# Antibody substitutions against an ANTAR domain-containing protein

The target was an ANTAR domain-containing protein from Mycobacteriaceae: MWPASWTNGYQNAPAQHLDQARTLHLAEGTLMALLRCRDRAAMDDLVEGARSACLSPYAVAAALVSVIAGDSAPDSQDPAHVLVRQRWGALLGL

The starting antibody Fv, with heavy (HC) and light (LC) chains each numbered sequentially, was: VH: QVQLQQSGAEVMKPGASVKISCKGTGYEFEKYNYEWVKQRPGHGLERIGEIAIVFGRINYNEKFRGKATFTADKSSKTAYMQLSSLTSEDSAVYYCARDKTNHRPGSYWGQGTSVTVSS VL: DVLMTQTPLSLPVSLGDQASISCRSSQSLEEYEWFTFYEWYLQKPGQSPKLLIYKYSNRNSGVPDRFSGSGSGTDFTLKISRVEAEDLGVYYCFQSSVNSFTFGGGTKLEIK

Here is the predicted structure of the unmutated complex.
């Protein structure tokens, strides 16, 4: 069961869970590459970033993936995008 | 030197509201998150929630949603918690703490504020 | 909500003894393990709680190396290799995630 505060309609939406898990692991792999670290350390950094902004790790993961895919505005004011740029922007060349 | 100084003890009537302050000195106040913790006499610790000032976001423990309201004032370097519709269950010592989840050394706590709700 | 069951409730010791305090969370889903951090706090009489251990086993600044944290899954432990008088007080375990934050009930470490 997913934590309720991290998913809209989570208790009733299995497909949404699969998309979130896939996105989470894409972000994990991205951070492993950027930080040159193991999966545990990458996930820890993702979660720590999310906590510093009172965001879910899924929101931060989605933001990170959208930034690396070029799917986000460079000046987006969405809190998750702001966090990604502040925390990992230098490593991403931003 | 990092310090969190909380406002003084409060004696309140049922149904009233109270606002507790937590002033941070000796560091860049707005760069940190602030947590609030309740401790009833003879009971353990209970986390109320957290405010992330940089991001303008708050995460409440659902048990306290509607009971507690967090704010912060960057100019006065002060975080606030308001408790509404007070009952005897709200009688406790309340702590503020600077967020240790940022992996920063020296996680710091205020001295506590006693709130007593008497009939 | 995640419940944290802390044992023992009271732990009488002699100075120099080894002490061990346990915590168990009520729930362990694979995703919770990724998002959940365990911490230990000490509260001495009349004082605020102080962070001892964060992220399972890391000692906070200034915490002596006689304190160690360990654990996995739903179970974790604080050990004190040689108890000193300054170690007396109430110990709390704490589980935190983005939206679930629960203290254990506390363990009073006291002299026999």

All structures and binding outcomes described here were predicted by computer, not measured.

## The Arg51 to Leu55 segment of the target

The first design changed HC Arg57 to Lys and LC Val98 to Ala. The arginine had hydrogen-bonded to the backbone of target Ala53 and Cys54 and lain against Ala53, Leu55 and Pro79; the valine had grazed target Pro57. The variant was predicted to bind worse than the start and was dropped. The alanine met target Pro57, but the lysine lost the hydrogen bonds, perhaps because it lacked arginine's reach and multiple donors.

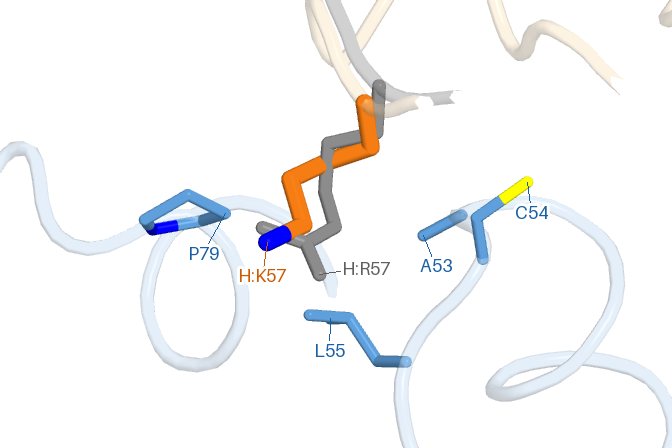
HC Arg57 to Lys near target Ala53, Cys54 and Pro79, with the old side chain gray, the new one orange and target residues blue. The close-ups each come from a single predicted structure, whose polar contacts are dashed; a bond that most other predictions lack is treated as absent in the text.

HC Asn33, which hydrogen-bonded to the backbone of target Arg51 and Ser52, was changed to Tyr, and LC Phe37, against target Val47 and Arg51, to Trp. Engineered into the starting design, the pair greatly loosened predicted binding. No reliable structure emerged, so crowding by the larger rings remained a conjecture.

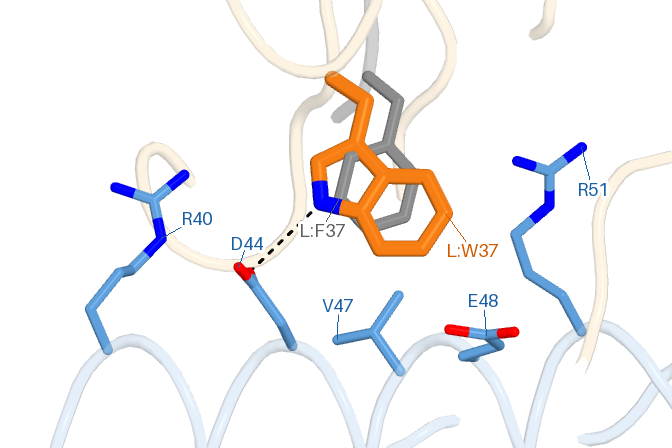
LC Phe37 to Trp near target Val47 and Arg51.

## The hydrophobic patch and its acidic rim

The next design changed LC Phe35 to Leu and LC Tyr56 to Ala. The phenylalanine had covered target Leu24, Val47, Pro57 and Tyr58, its backbone bonding to Arg51; LC Tyr56 had no consistent contact. With these substitutions, the modelled complex was tighter, and both were carried forward. The leucine lost the hydrogen bond but kept the patch and added target Met43, suggesting that a flexible aliphatic group fitted better. The alanine made no lasting contact, although its contribution could not be separated.

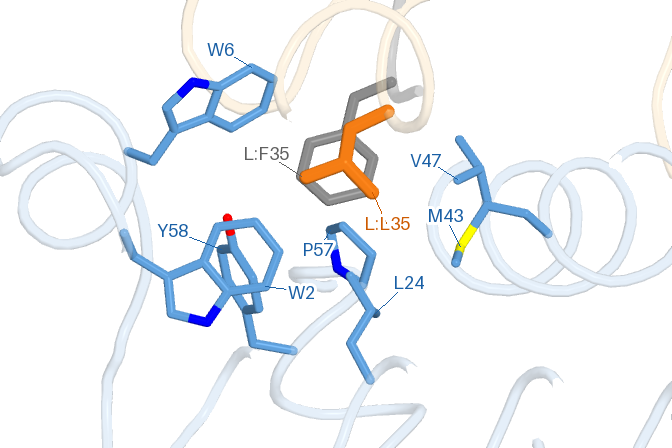
LC Phe35 to Leu among target Leu24, Met43, Val47, Pro57 and Tyr58.

LC Leu35, on that patch, was then changed to Ile, and HC Ala52, against target Ala53 and Cys54, to Val. The variant was predicted to bind far worse than the best design so far. It could not be placed with confidence. Both new residues branch close to the backbone, and either may have been awkward in a close fit.

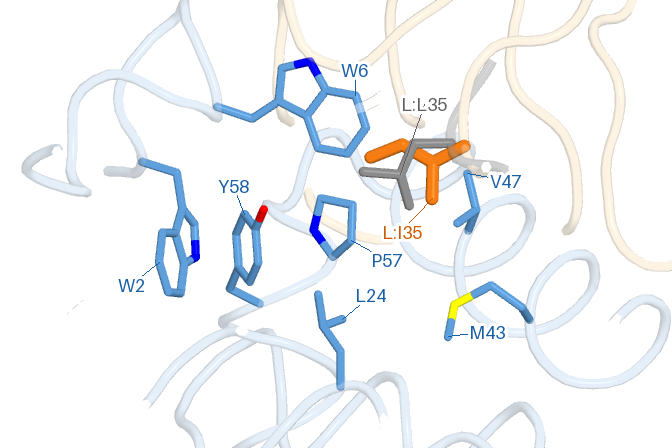
LC Leu35 to Ile among target Leu24, Met43, Val47 and Pro57.

HC Pro105 to Val was combined with LC Trp34 to Lys. The proline had no regular partner, while the tryptophan had rested on target Arg40 and Met43. Built into the best design so far, the substitutions tightened predicted binding, and both were kept. The lysine still touched target Met43 and formed salt bridges with Glu28 and Asp39, while LC Lys55 regained one with target Asp44. Charge complementarity was the likely benefit, though the valine may have helped indirectly.

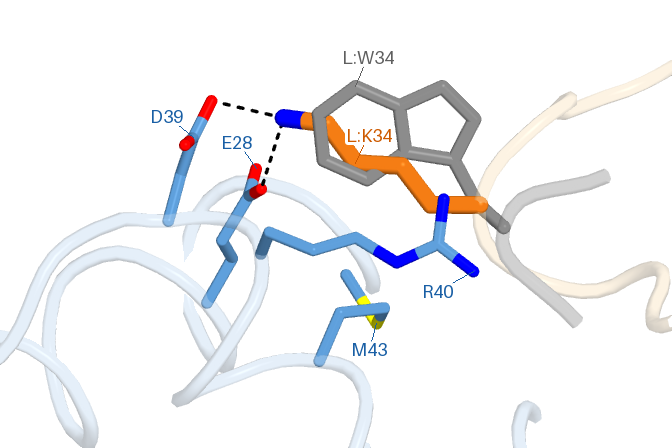
LC Trp34 to Lys near target Glu28, Asp39, Arg40 and Met43.

## The surfaces at target Ala53 and His17

HC Phe55, against target Ala53, Val82 and Leu83, was changed to Tyr, and LC Glu31, hydrogen-bonded to target His17, to Phe. When these were introduced, the predicted complex was weaker. LC Phe31 left target His17 for the hydrophobic patch, the antibody shifted, and HC Glu50 lost its salt bridge to target Arg51. The tyrosine exchanged target Val82 for Ser52. The new phenylalanine may have competed for a surface that LC Leu35 already filled.

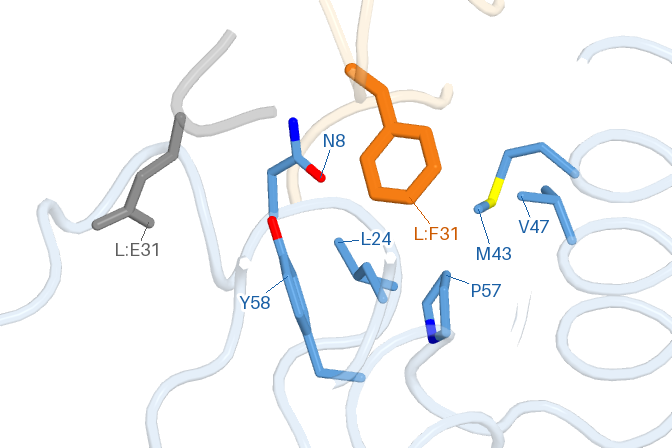
LC Glu31 to Phe near target Leu24, Met43 and Tyr58, with the earlier antibody overlaid on the new pose.

LC Glu31 to Phe, again replacing the partner of target His17, was next paired with HC Ala52 to Ser, beside target Ala53 and Cys54. This variant was expected to bind worse. The serine bonded to the backbone of target Ser52, but the phenylalanine again entered the patch. In the shifted complex, LC Leu35 lost target Leu24 and LC Lys34 lost its salt bridges, supporting the idea of competition.

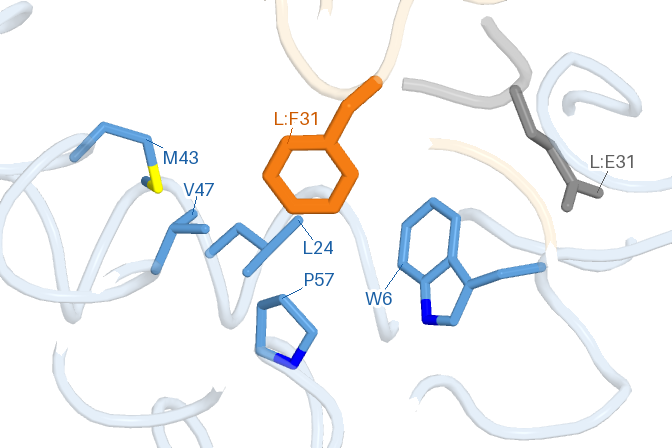
LC Glu31 to Phe near target Leu24, Val47 and Pro57, with the earlier antibody overlaid on the new pose.

## The target backbone around Cys54

HC Asn33 to Trp accompanied LC Lys55 to Arg. The asparagine had bonded to the backbone of target Arg51 and touched Ser52; the lysine had paired with target Asp44. In the best design so far, these substitutions sharply loosened computed binding. The arginine kept the salt bridge, whereas the tryptophan lay on target Arg51 and Cys54 without the hydrogen bond. Its bulk probably drove the shift that lifted HC Ala52 off the target.

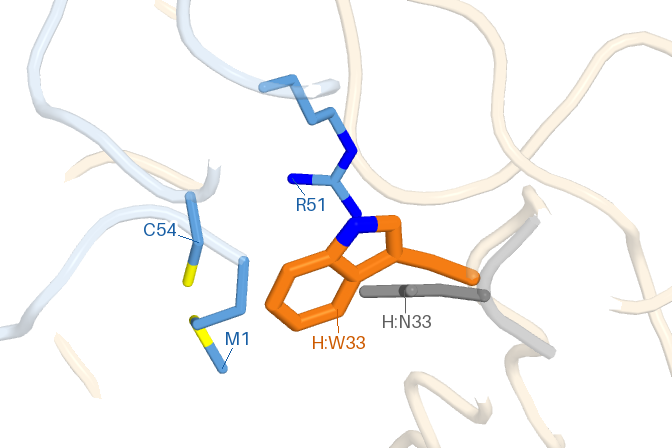
HC Asn33 to Trp near target Arg51 and Cys54, with the earlier antibody overlaid on the new pose.

The same backbone-binding HC Asn33 was changed to Gln, and HC Ile58, which skimmed target Cys54, to Tyr. With both introduced, the modelled complex was weaker. The tyrosine stayed peripheral, while the glutamine bonded to the backbone of target Ser52 instead of Arg51. HC Arg104 also approached the like-charged target Arg51. An extra methylene may have been enough to misplace the amide.

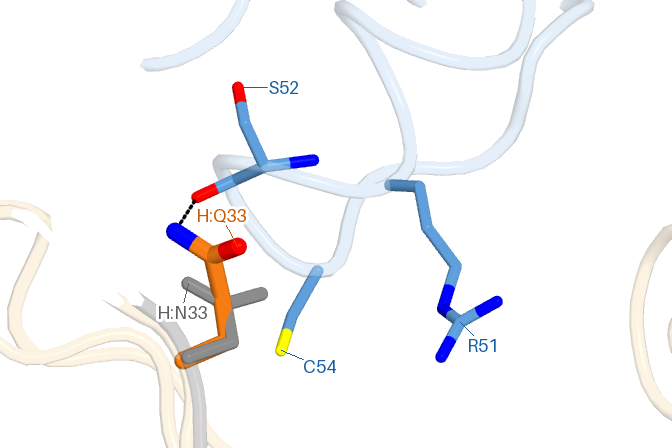
HC Asn33 to Gln near target Arg51, Ser52 and Cys54.

HC Ala52 to Asn and HC Arg57 to Trp replaced residues that held target Ala53 and Cys54 through packing and backbone hydrogen bonds. The variant was predicted to bind far worse. No dependable structure was obtained, but added bulk and the loss of arginine's donors were plausible causes.

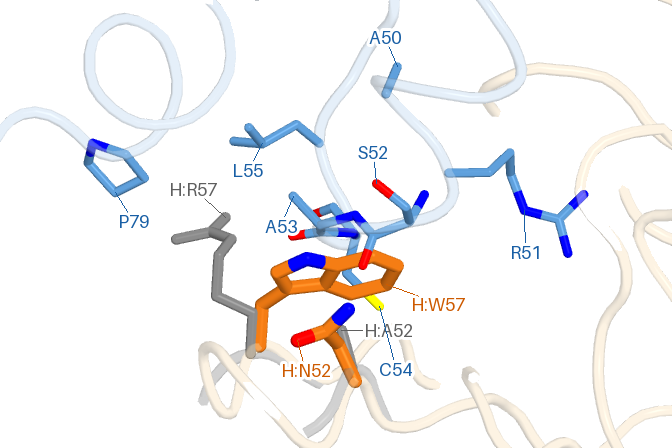
HC Arg57 to Trp and HC Ala52 to Asn near target Ala53 and Cys54, with the variant overlaid on the earlier pose.

## The surroundings of target Arg51 and Val47

HC Asn59, against target Cys54, was changed to Tyr, and LC Phe101, against target Arg51, to Asn. Engineered into the best design so far, they loosened predicted binding. The antibody moved, the tyrosine only brushed target Asn8 and Cys54, and the new asparagine found no stable partner. Lost packing at either site could have accounted for the result.

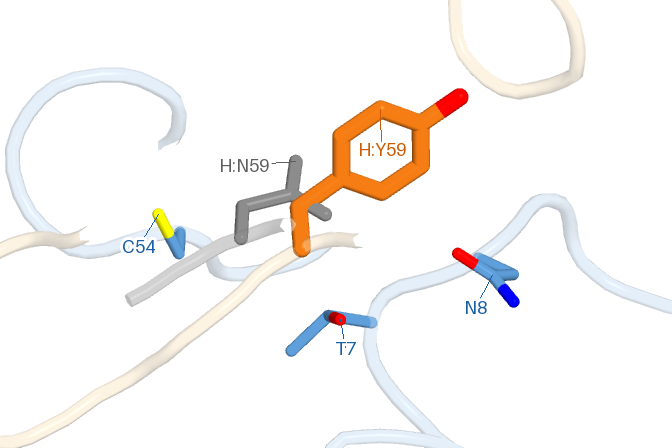
HC Asn59 to Tyr near target Thr7, Asn8 and Cys54.

HC Arg104 to Tyr and LC Ser96 to Lys altered residues that had only grazed target Arg51. When they were introduced, predicted affinity was little different, and neither was kept. The lysine's backbone bonded to target Arg51, the tyrosine made no persistent contact, and HC Glu35 lost its salt bridge to that arginine. Gains and losses may have cancelled.

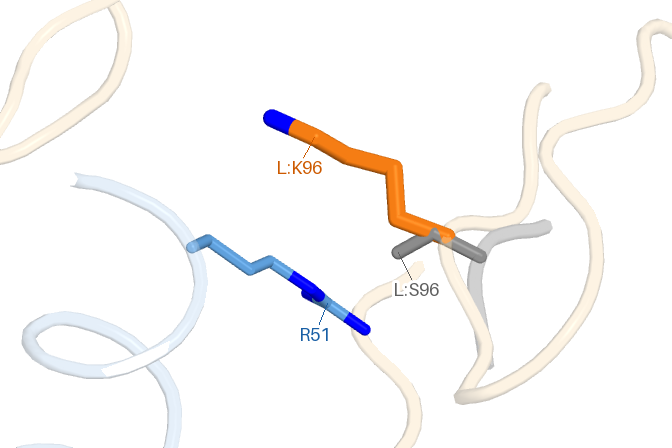
LC Ser96 to Lys near target Arg51.

HC His103, lightly touching target Val47 and Arg51, was changed to Leu, and LC Glu33, with no regular contact, to Gly. The variant was predicted to bind about as well and was not retained. The leucine settled against target Asp44, Val47 and Glu48, but HC Glu35 and HC Glu50 lost their salt bridges to target Arg51, possibly offsetting the new packing.

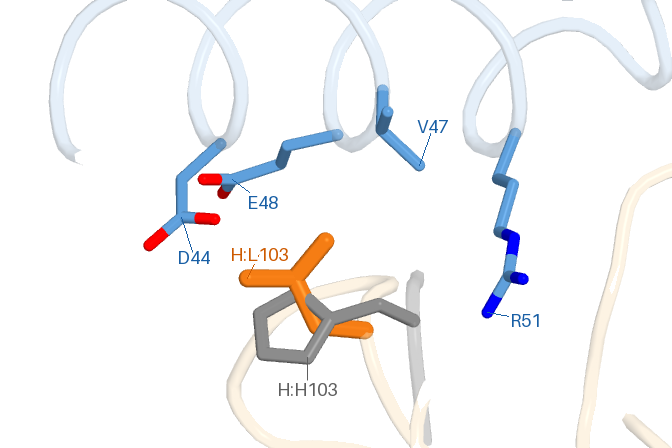
HC His103 to Leu near target Asp44, Val47, Glu48 and Arg51.

HC Ala52, beside target Ala53 and Cys54, was changed to Phe, and LC Phe37, on target Val47, to Tyr. Placed in the best design so far, the pair greatly loosened modelled binding. The tyrosine bonded to target Asp44 and the new phenylalanine spread over target Ser52 to Cys54. However, the antibody shifted, and HC Asn33 and HC Glu35 lost their bonds to target Arg51. A ring probably could not fit where a methyl group had sat.

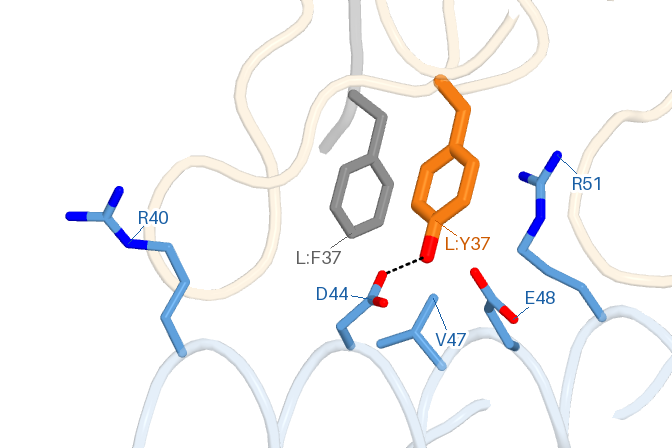
LC Phe37 to Tyr near target Asp44, Val47, Glu48 and Arg51.

## The CDR-H2 and CDR-L1 flanks

HC Glu50 to Asp was paired with HC Arg57 to Ile. The glutamate had formed a salt bridge with target Arg51 and touched Cys54; the arginine had bonded to the adjoining target backbone. With these substitutions, the predicted complex was much weaker. The antibody repositioned, the aspartate bonding to target Tyr10 and the isoleucine touching target Thr7, Gly9, Cys54, Leu55 and Pro79. The shorter acid presumably fell short of target Arg51, and isoleucine's side chain could donate no hydrogen bonds.

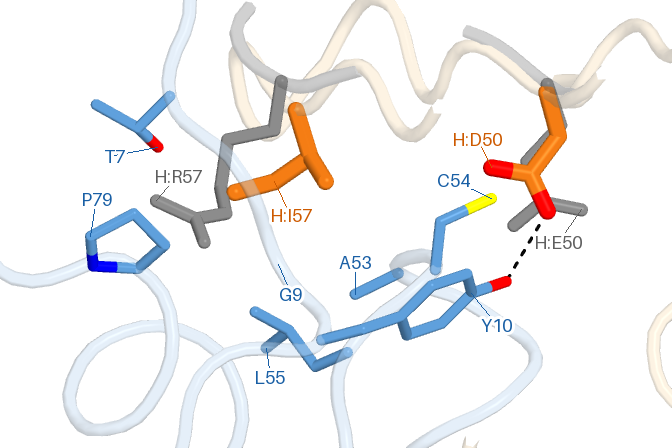
HC Arg57 to Ile and HC Glu50 to Asp near target Tyr10, Cys54 and Leu55, with the earlier antibody overlaid on the new pose.

HC Asn102, at the fringe of target Glu48 and Arg51, was changed to Gln, and LC Glu31, bonded to target His17, to Phe. The variant was expected to bind worse. The glutamine met target Glu48, while the phenylalanine entered the hydrophobic patch and LC Lys34 lost its salt bridges as the antibody shifted. Similar behaviour alongside different substitutions implicated LC Phe31, although it was never tested alone.

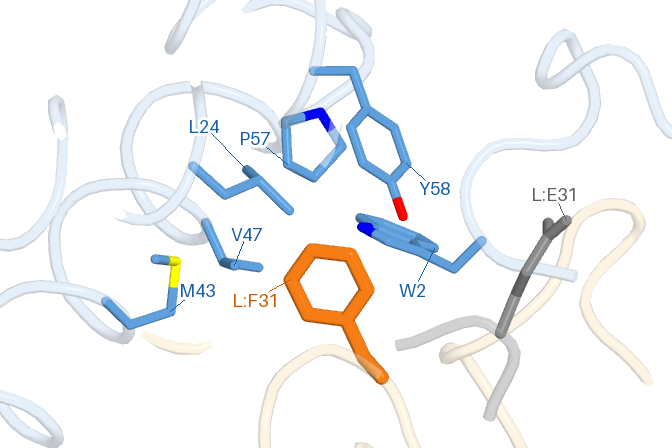
LC Glu31 to Phe near target Leu24, Met43 and Val47, with the earlier antibody overlaid on the new pose.

HC Phe55, covering target Ala53, Val82 and Leu83, was changed to Ala, and LC Phe37, on target Val47, to Ile. Built into the best design so far, these loosened predicted binding. In the shifted complex, the alanine reached only target Ala53 and the isoleucine scarcely met target Val47 and Arg51. The smaller side chains probably buried too little hydrophobic surface.

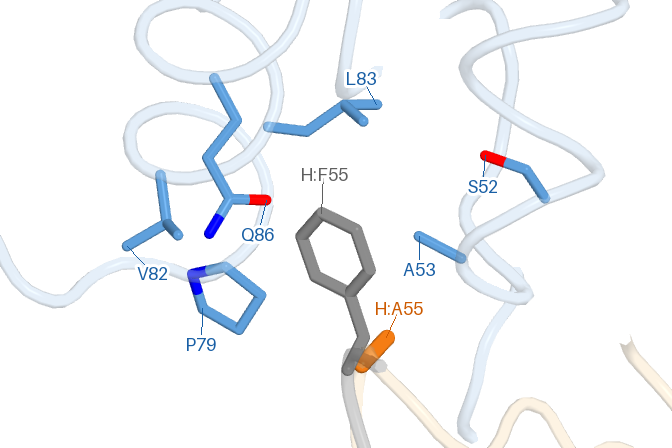
HC Phe55 to Ala near target Ala53, Val82 and Leu83.

## The whole interface

The best design overall carried HC Pro105 to Val, LC Trp34 to Lys, LC Phe35 to Leu and LC Tyr56 to Ala. It was predicted to bind better than the start, and its interface was modelled with moderate confidence.

Its sequence was: VH: QVQLQQSGAEVMKPGASVKISCKGTGYEFEKYNYEWVKQRPGHGLERIGEIAIVFGRINYNEKFRGKATFTADKSSKTAYMQLSSLTSEDSAVYYCARDKTNHRVGSYWGQGTSVTVSS VL: DVLMTQTPLSLPVSLGDQASISCRSSQSLEEYEKLTFYEWYLQKPGQSPKLLIYKASNRNSGVPDRFSGSGSGTDFTLKISRVEAEDLGVYYCFQSSVNSFTFGGGTKLEIK

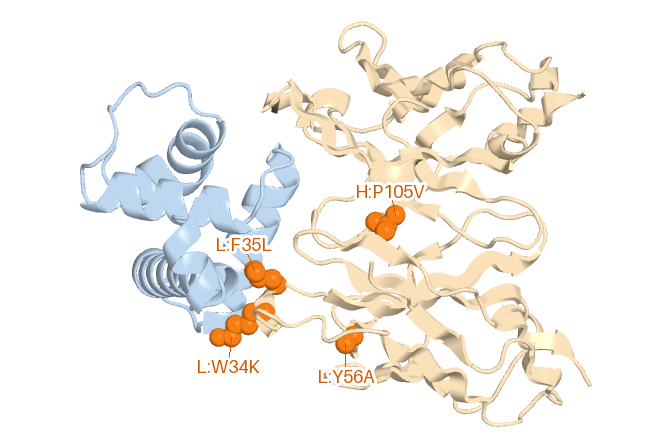
The final complex, with the target pale blue, the antibody pale orange and the substituted side chains as orange spheres.

Because substitutions came in pairs, preferences at single positions remained inferences. On the light chain, the predictions favored aliphatic LC Leu35 on the patch around target Leu24, Met43, Pro57 and Tyr58, with aromatic LC Phe37 on target Val47. Around these, they favored positive LC Lys34 facing target Glu28 and Asp39, positive LC Lys55 facing target Asp44, and polar LC Glu31 at target His17.

On the heavy chain, they favored a close fit to target Arg51 through Leu55. HC Asn33 and HC Arg57 supplied hydrogen bonds to the backbone, small HC Ala52 allowed close approach, and acidic HC Glu35 and HC Glu50 paired with target Arg51. Hydrophobic HC Phe55 extended the contact to target Val82 and Leu83. The predictions disfavored designs that enlarged HC Asn33 or HC Ala52, replaced HC Arg57, shortened HC Glu50, removed the rings of HC Phe55, LC Phe37 or LC Phe101, or put phenylalanine in place of LC Glu31. New contacts brought no predicted gain when they cost the salt bridges to target Arg51, Glu28 or Asp39.